Researcher: The target is a DUF1902 domain-containing protein from Alphaproteobacteria, possibly just one domain of it, and the design is a 78-residue minibinder.

Target sequence: MSSYTVHARWDPTSATWWTDGEDIPGLTCQADSFEELVDVIFELGPELLRDNGIEPLGQSVEINVVAERRATACIAA

Starting binder: MWRLRKVRIRKSEKSGKWQLDFFFTDENGNVQVFALSRFEEEPSEELVRKLREIAEKAFAENPDDPIEAFRKLREINV

In silico complex, binder last:
Amino acid sequence: MSSYTVHARWDPTSATWWTDGEDIPGLTCQADSFEELVDVIFELGPELLRDNGIEPLGQSVEINVVAERRATACIAA
Amino acid sequence: MWRLRKVRIRKSEKSGKWQLDFFFTDENGNVQVFALSRFEEEPSEELVRKLREIAEKAFAENPDDPIEAFRKLREINV
Repeated sequence: MSSYTVHARWDPTSATWWTDGEDIPGLTCQADSFEELVDVIFELGPELLRDNGIEPLGQSVEINVVAERRATACIAA
Repeated sequence: MWRLRKVRIRKSEKSGKWQLDFFFTDENGNVQVFALSRFEEEPSEELVRKLREIAEKAFAENPDDPIEAFRKLREINV
């Protein structure tokens, strides 16, 4: 069973979450929340894998979504 | 060369937000999809038409870099 790791990144300028299309080929998503992005990935990822001939119809796959968000914080009193 | 094949409007049942899926294909039948999940309400036909035109123009200007083309779509607040 194939496994895909999709990297989601927070863009502070737009205040949105992104994928960049590298892990599931051709899938680029943007959403306002991580939960929404995960939903999109699970809805479109399998469809795209099939449409590109990477996985056959009826195949089960594992999709792991990893979030990265960086922020600067101050150690205060 | 990537050409815009269709734009699909879909409501996420989990989040309740609407999204636009921009499907691009190349001459070999390969598919890329760019999904914008940002809309609290169903986007109007006029907004969808405008975004389609912007997407087509952005990909025509960046035929070898679809990620850069998609970044232009992200800059549109709706």

Where do they meet?

Modeller: Along an exposed target strand and a neighbouring acidic helix. The binder's third strand pairs with the backbone of target G26, T28 and Q30, its basic residues face the helix, and its second helix rests on target W18. These structures and all effects on binding are computed, so they are plausible estimates rather than measurements. Each step is compared with the baseline, the best design so far.

Researcher: What does Q19R do to the binder's affinity?

Modeller: It is predicted to raise it. On the second strand, glutamine only grazes target V40, E43 and L44. Arginine lies against V40 and forms a salt bridge with E43, so its reach and positive charge probably suit this acidic helix. Q19R enters the baseline.

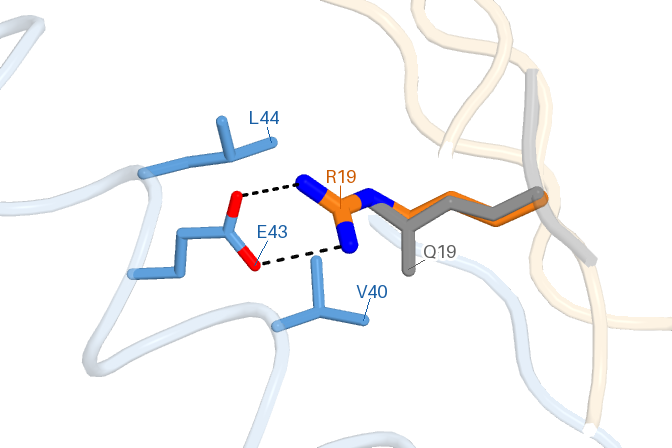
Q19R, with the old side chain in gray, the new one in orange, and target V40, E43 and L44 in blue. Only one of the repeated predictions is pictured each time, with dashes for its possible hydrogen bonds; the discussion ignores those that don't recur across predictions.

Researcher: Is the binder improved by D21P, V31S and R74N together?

Modeller: It appears not; predicted binding worsens, and the baseline stays. Proline largely withdraws from target L44, serine loses valine's contact with target L48, and position 74 trades target W18 for a hydrogen bond to Q30. Lost hydrophobic packing or proline's strain on the second strand could be responsible, but the changes aren't separated.

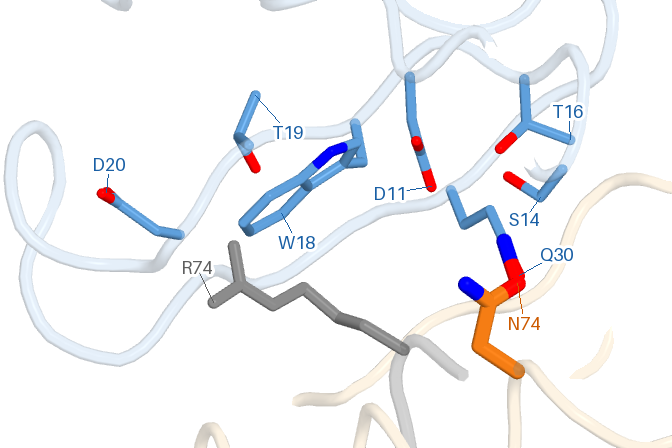
R74N near target W18 and Q30.

Researcher: Tell me if R19S compromises binding.

Modeller: Yes, in the prediction it does. Serine keeps neither the packing on target V40 nor the salt bridge to E43, presumably because it is short and uncharged. R19 stays.

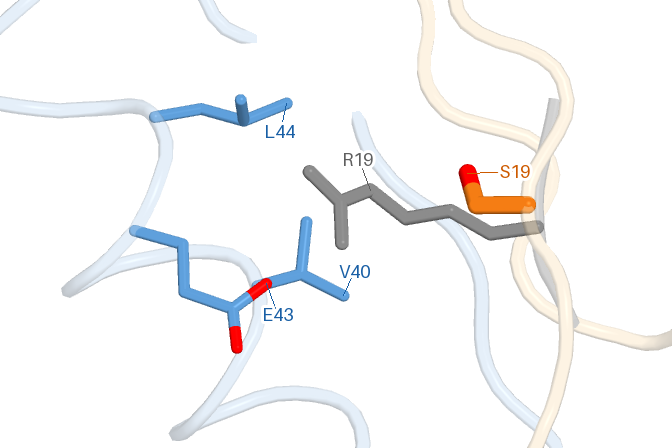
R19S beside target V40, E43 and L44.

Researcher: Do K17H, R19L and F34L give better affinity than the baseline has?

Modeller: No, far poorer predicted affinity, so none is kept. Histidine swaps a salt bridge with target D32 for a hydrogen bond to E36, and L19 loses the bridge to target E43, while L34 still touches target T28. The backbone pairing of binder S37 with target Q30 also goes. Removing positive charge opposite these acids is a plausible cause, though no single change can be blamed.

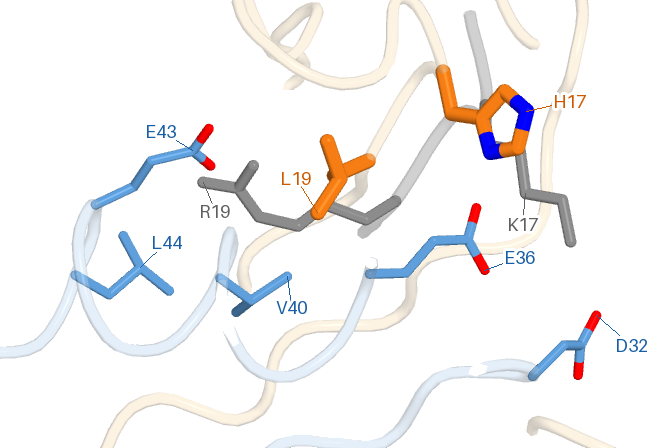
R19L and K17H with target D32, E36, V40 and E43.

Researcher: How would you categorise S12N, K17R and E75R together: affinity-enhancing, reducing or neutral?

Modeller: Affinity-enhancing, as modelled. Asparagine on the first strand hydrogen-bonds to target E36 and D39, which serine hardly reaches. R17 preserves the bridge to target D32 and adds packing on E36. R75, on the second helix, only brushes target T13, though replacing an acid with a base may suit so acidic a partner. The credit belongs to the group, and all three carry forward.

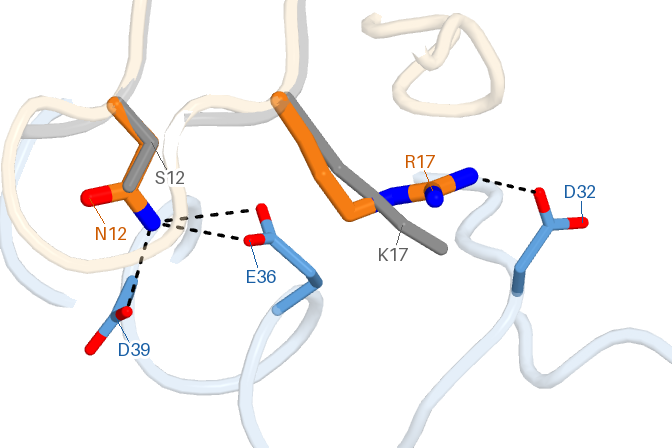
K17R and S12N facing target D32, E36 and D39.

Researcher: Suppose I67Y is introduced. What happens to binding?

Modeller: Little change is expected. Isoleucine on the second helix skims target E22, whereas tyrosine rests on target G21 and hydrogen-bonds to its backbone. The added contacts bring no evident benefit, so I67 remains.

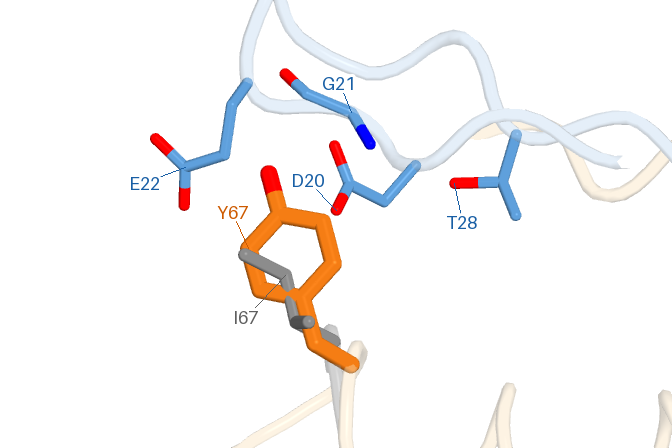
I67Y near target D20, G21 and E22.

Researcher: What does I54V do to affinity?

Modeller: Nothing meaningful; predicted affinity holds steady. This position is on the first helix, where neither side chain makes lasting contact with the target. The baseline keeps isoleucine.

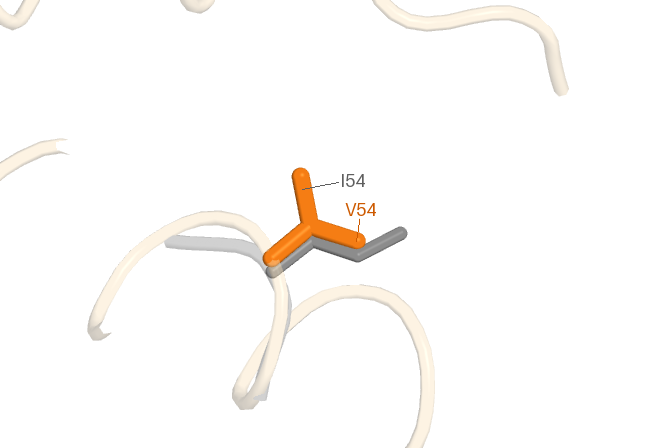
I54V, with no target residue close enough to show.

Researcher: Does F70W improve the binder?

Modeller: Apparently not; computed binding is about the same. Either ring, projecting from the second helix, sits against target T28. The larger one finds no new partner here and isn't adopted.

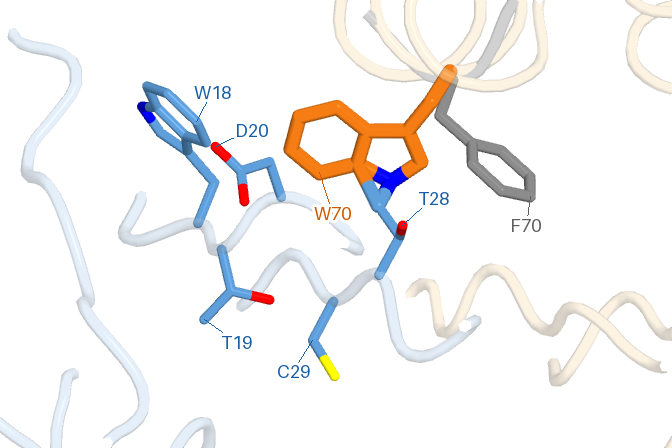
F70W beside target W18 and T28.

Researcher: Tell me whether combining D21E, Q32Y and F70W compromises binding.

Modeller: No, predicted binding is intact, though no better. Glutamate retains the contact with target L44, and tyrosine adds packing and a hydrogen bond to target T28. Tryptophan now spreads onto target T19, D20, C29 and Q30, bonding to the T19 backbone, while binder F34 leaves T28. More contact need not mean a better design, and the baseline stands.

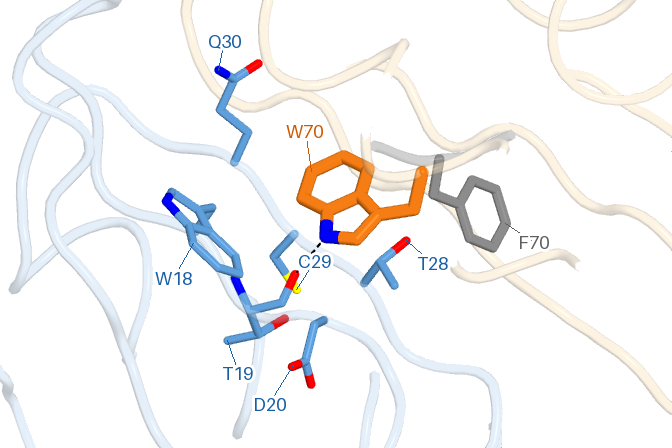
F70W among target T19, D20, T28, C29 and Q30.

Researcher: Do R8W, R19Q and L73D beat the baseline's affinity?

Modeller: No, modelled affinity is much poorer, and they are dropped. Replacing the arginines removes salt bridges to target E47 and E43, and binder N12 loses its hydrogen bonds to target E36 and D39. D73 gives up leucine's faint touch on target Q30. Each change makes the binder less positive, which probably hurts against this surface, but their shares are unknown.

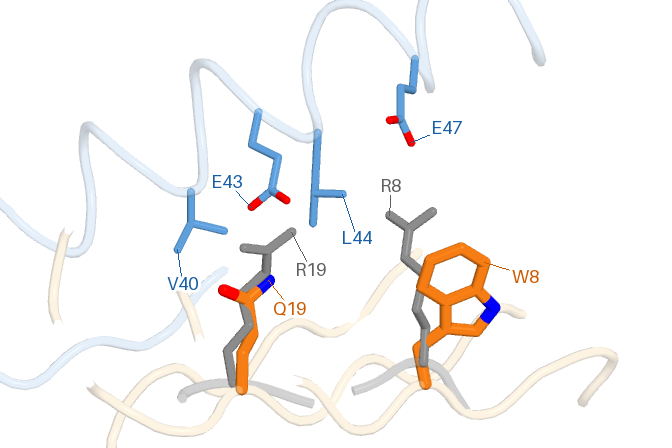
R19Q and R8W opposite target V40, E43 and E47.

Researcher: Is D21E alone enhancing, reducing or neutral?

Modeller: Affinity-neutral, by prediction. Both acids lean on target L44 from the second strand, so the extra length seems to add nothing. D21 stays.

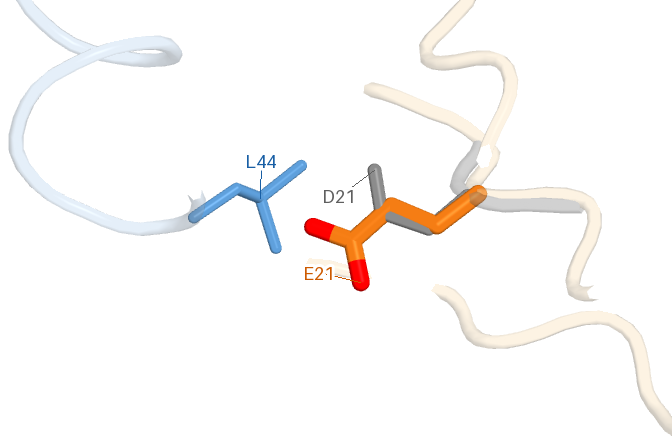
D21E next to target L44.

Researcher: If R74M is introduced, what becomes of binding?

Modeller: It is predicted to improve. Methionine keeps arginine's packing on target W18 and Q30 and the backbone hydrogen bond to Q30, and also reaches D11. Elsewhere, binder F23 meets target E47, and binder Q32 bonds to the backbone of target G26. A flexible, nonpolar side chain may settle better beside the W18 ring. R74M joins the baseline.

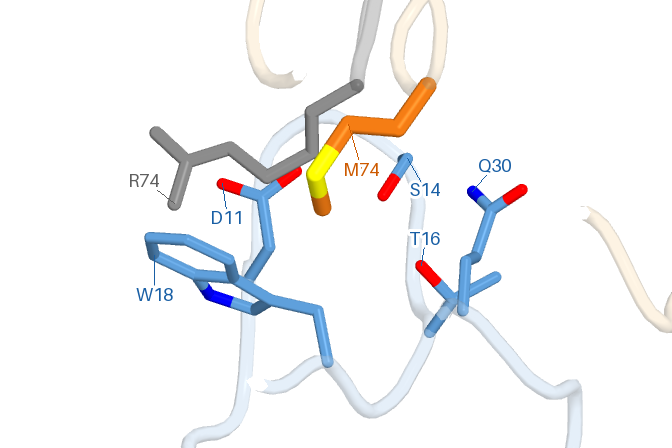
R74M with target D11, W18 and Q30.

Researcher: What do Q32Y, F70W and M74R do to affinity?

Modeller: They lower it in the prediction, so the baseline holds. Tyrosine loses glutamine's hydrogen bonds to target G26 and T28. Tryptophan shifts from target C29 and Q30 toward T19 and D20, and arginine gives up target D11. Undoing the previous step probably contributes, although the other changes may too.

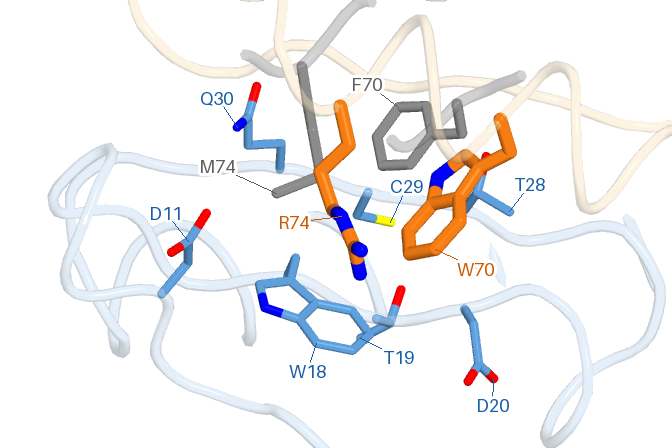
F70W and M74R around target D11, W18, T28 and Q30.

Researcher: Is this baseline improved by F70W alone?

Modeller: It appears not; modelled binding worsens. With M74 present, phenylalanine covers target W18, T28, C29 and Q30, whereas tryptophan keeps only W18 and T28. Binder Q32 also loses its hydrogen bonds. The same change is neutral on the earlier baseline, perhaps because phenylalanine has less contact to lose there. F70 is retained.

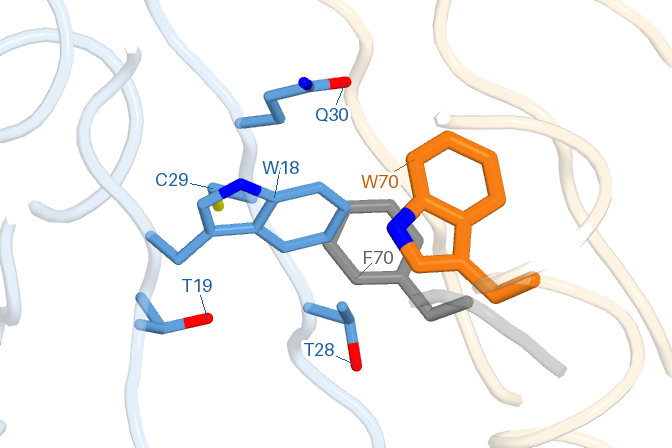
F70W near target W18, T28, C29 and Q30.

Researcher: Tell me if K6H, K14Q and V33Y compromise binding.

Modeller: Yes, they are predicted to, and none carries forward. H6 loses a marginal contact with target E47, and Q14, in a loop, loses the salt bridge to target D39. Y33 maintains the strand pairing and hydrogen-bonds to target E47 and D51, but leaves L27. The new bonds may not repay the lost charge and packing, though this step can't apportion the effects.

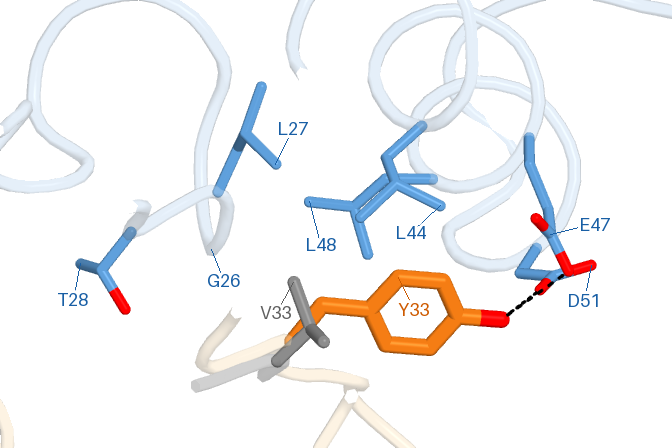
V33Y among target L27, L44, E47, L48 and D51.

Researcher: Does R19H give better affinity than the baseline?

Modeller: No, poorer computed affinity. Histidine still touches target V40 and finds a hydrogen bond to E36, but loses L44 and the E43 salt bridge. Like glutamine, serine and leucine, it lacks arginine's combination of length and dependable charge, which seems to matter here. R19 remains.

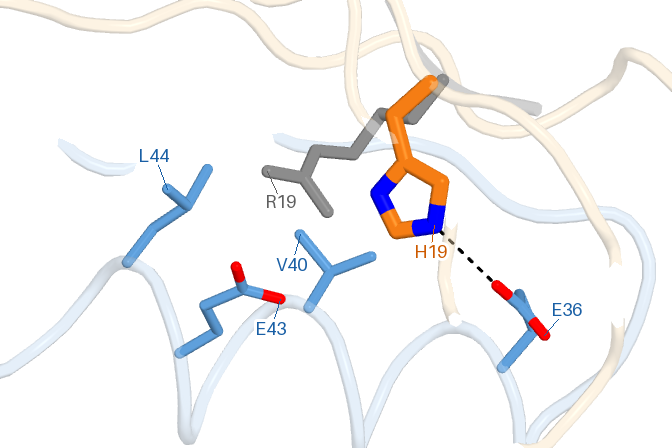
R19H facing target E36, V40, E43 and L44.

Researcher: Categorise N12S: enhancing, reducing or neutral.

Modeller: Neutral for predicted affinity, so N12 stays. Going back to serine removes the hydrogen bonds to target E36 and D39 at no clear cost. That suggests the earlier gain owes more to K17R, E75R or both, although the baseline has since changed.

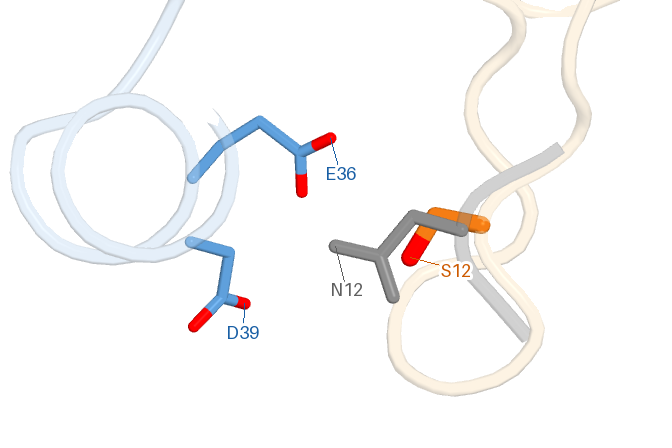
N12S beside target E36 and D39.

Researcher: Suppose the binder carries R71K. How does binding respond?

Modeller: Probably very little, according to the prediction. Both long, basic side chains lie against target W18 from the second helix, so lysine seems an adequate substitute. The baseline keeps R71.

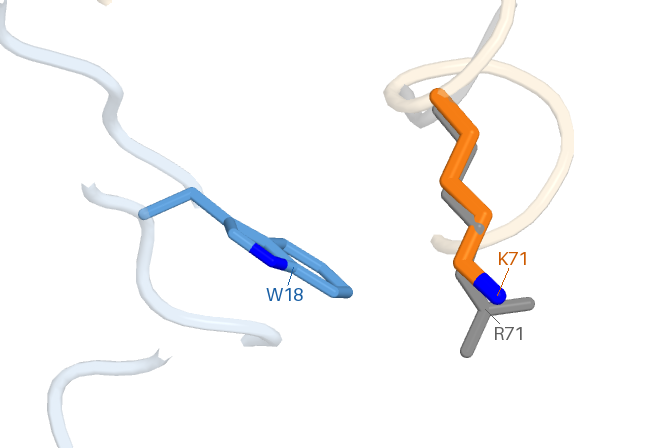
R71K next to target W18.

Researcher: What does V33N do to affinity?

Modeller: Nothing appreciable is predicted, and V33 stays. Asparagine preserves the backbone pairing with target G26 and T28 and still touches L48, but loses L27 and L44. The bridge from binder R10 to target E43 also goes. The contacts don't explain why those losses are tolerated.

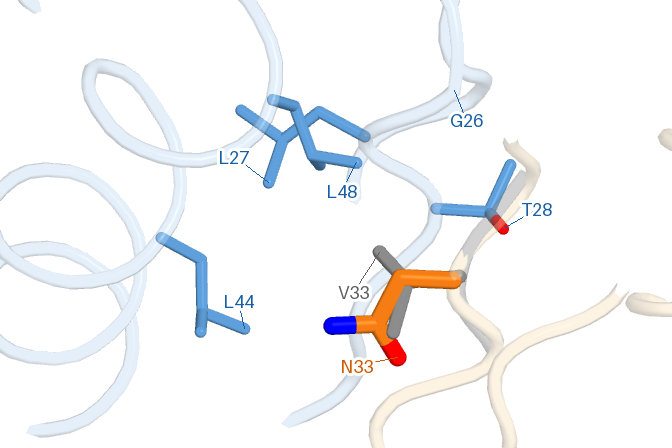
V33N with target G26, L27, T28, L44 and L48.

Researcher: Which design comes out best overall?

Modeller: The one carrying S12N, K17R, Q19R, R74M and E75R. It is predicted to bind far better than the starting binder, and its interface is modelled with confidence.

Its sequence is: MWRLRKVRIRKNEKSGRWRLDFFFTDENGNVQVFALSRFEEEPSEELVRKLREIAEKAFAENPDDPIEAFRKLMRINV

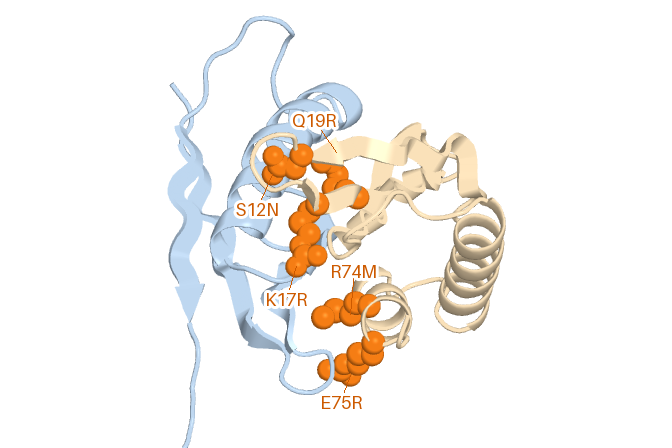
The whole final complex, with the target in pale blue, the binder in pale orange and the side chains that differ from the start as orange spheres.

Researcher: So what does this target want from a binder?

Modeller: The predictions favor a paired strand with basic residues on one flank and close packing on the other. Binder V33, A35 and S37 supply the backbone pairing to target G26, T28 and Q30. Position 33 accepts valine or asparagine, while tyrosine appears only in a losing combination.

Toward the target's acids, they favor long, positive side chains. The clearest case is binder R19, which lies across target V40 and L44 and pairs with E43. Binder R8, R10, K14 and R17 add bridges to target E47, E43, D39 and D32 respectively, though their individual worth isn't isolated.

Around target W18 and Q30, they favor phenylalanine at binder position 70 and methionine at 74, with arginine or lysine at 71. Positive charge therefore isn't preferred everywhere.

They argue against shorter or neutral residues at 19, stripping several basic residues from the interface, and tryptophan at 70 alongside M74. Extra hydrogen bonds or bigger rings are not, by themselves, a reason to expect tighter binding.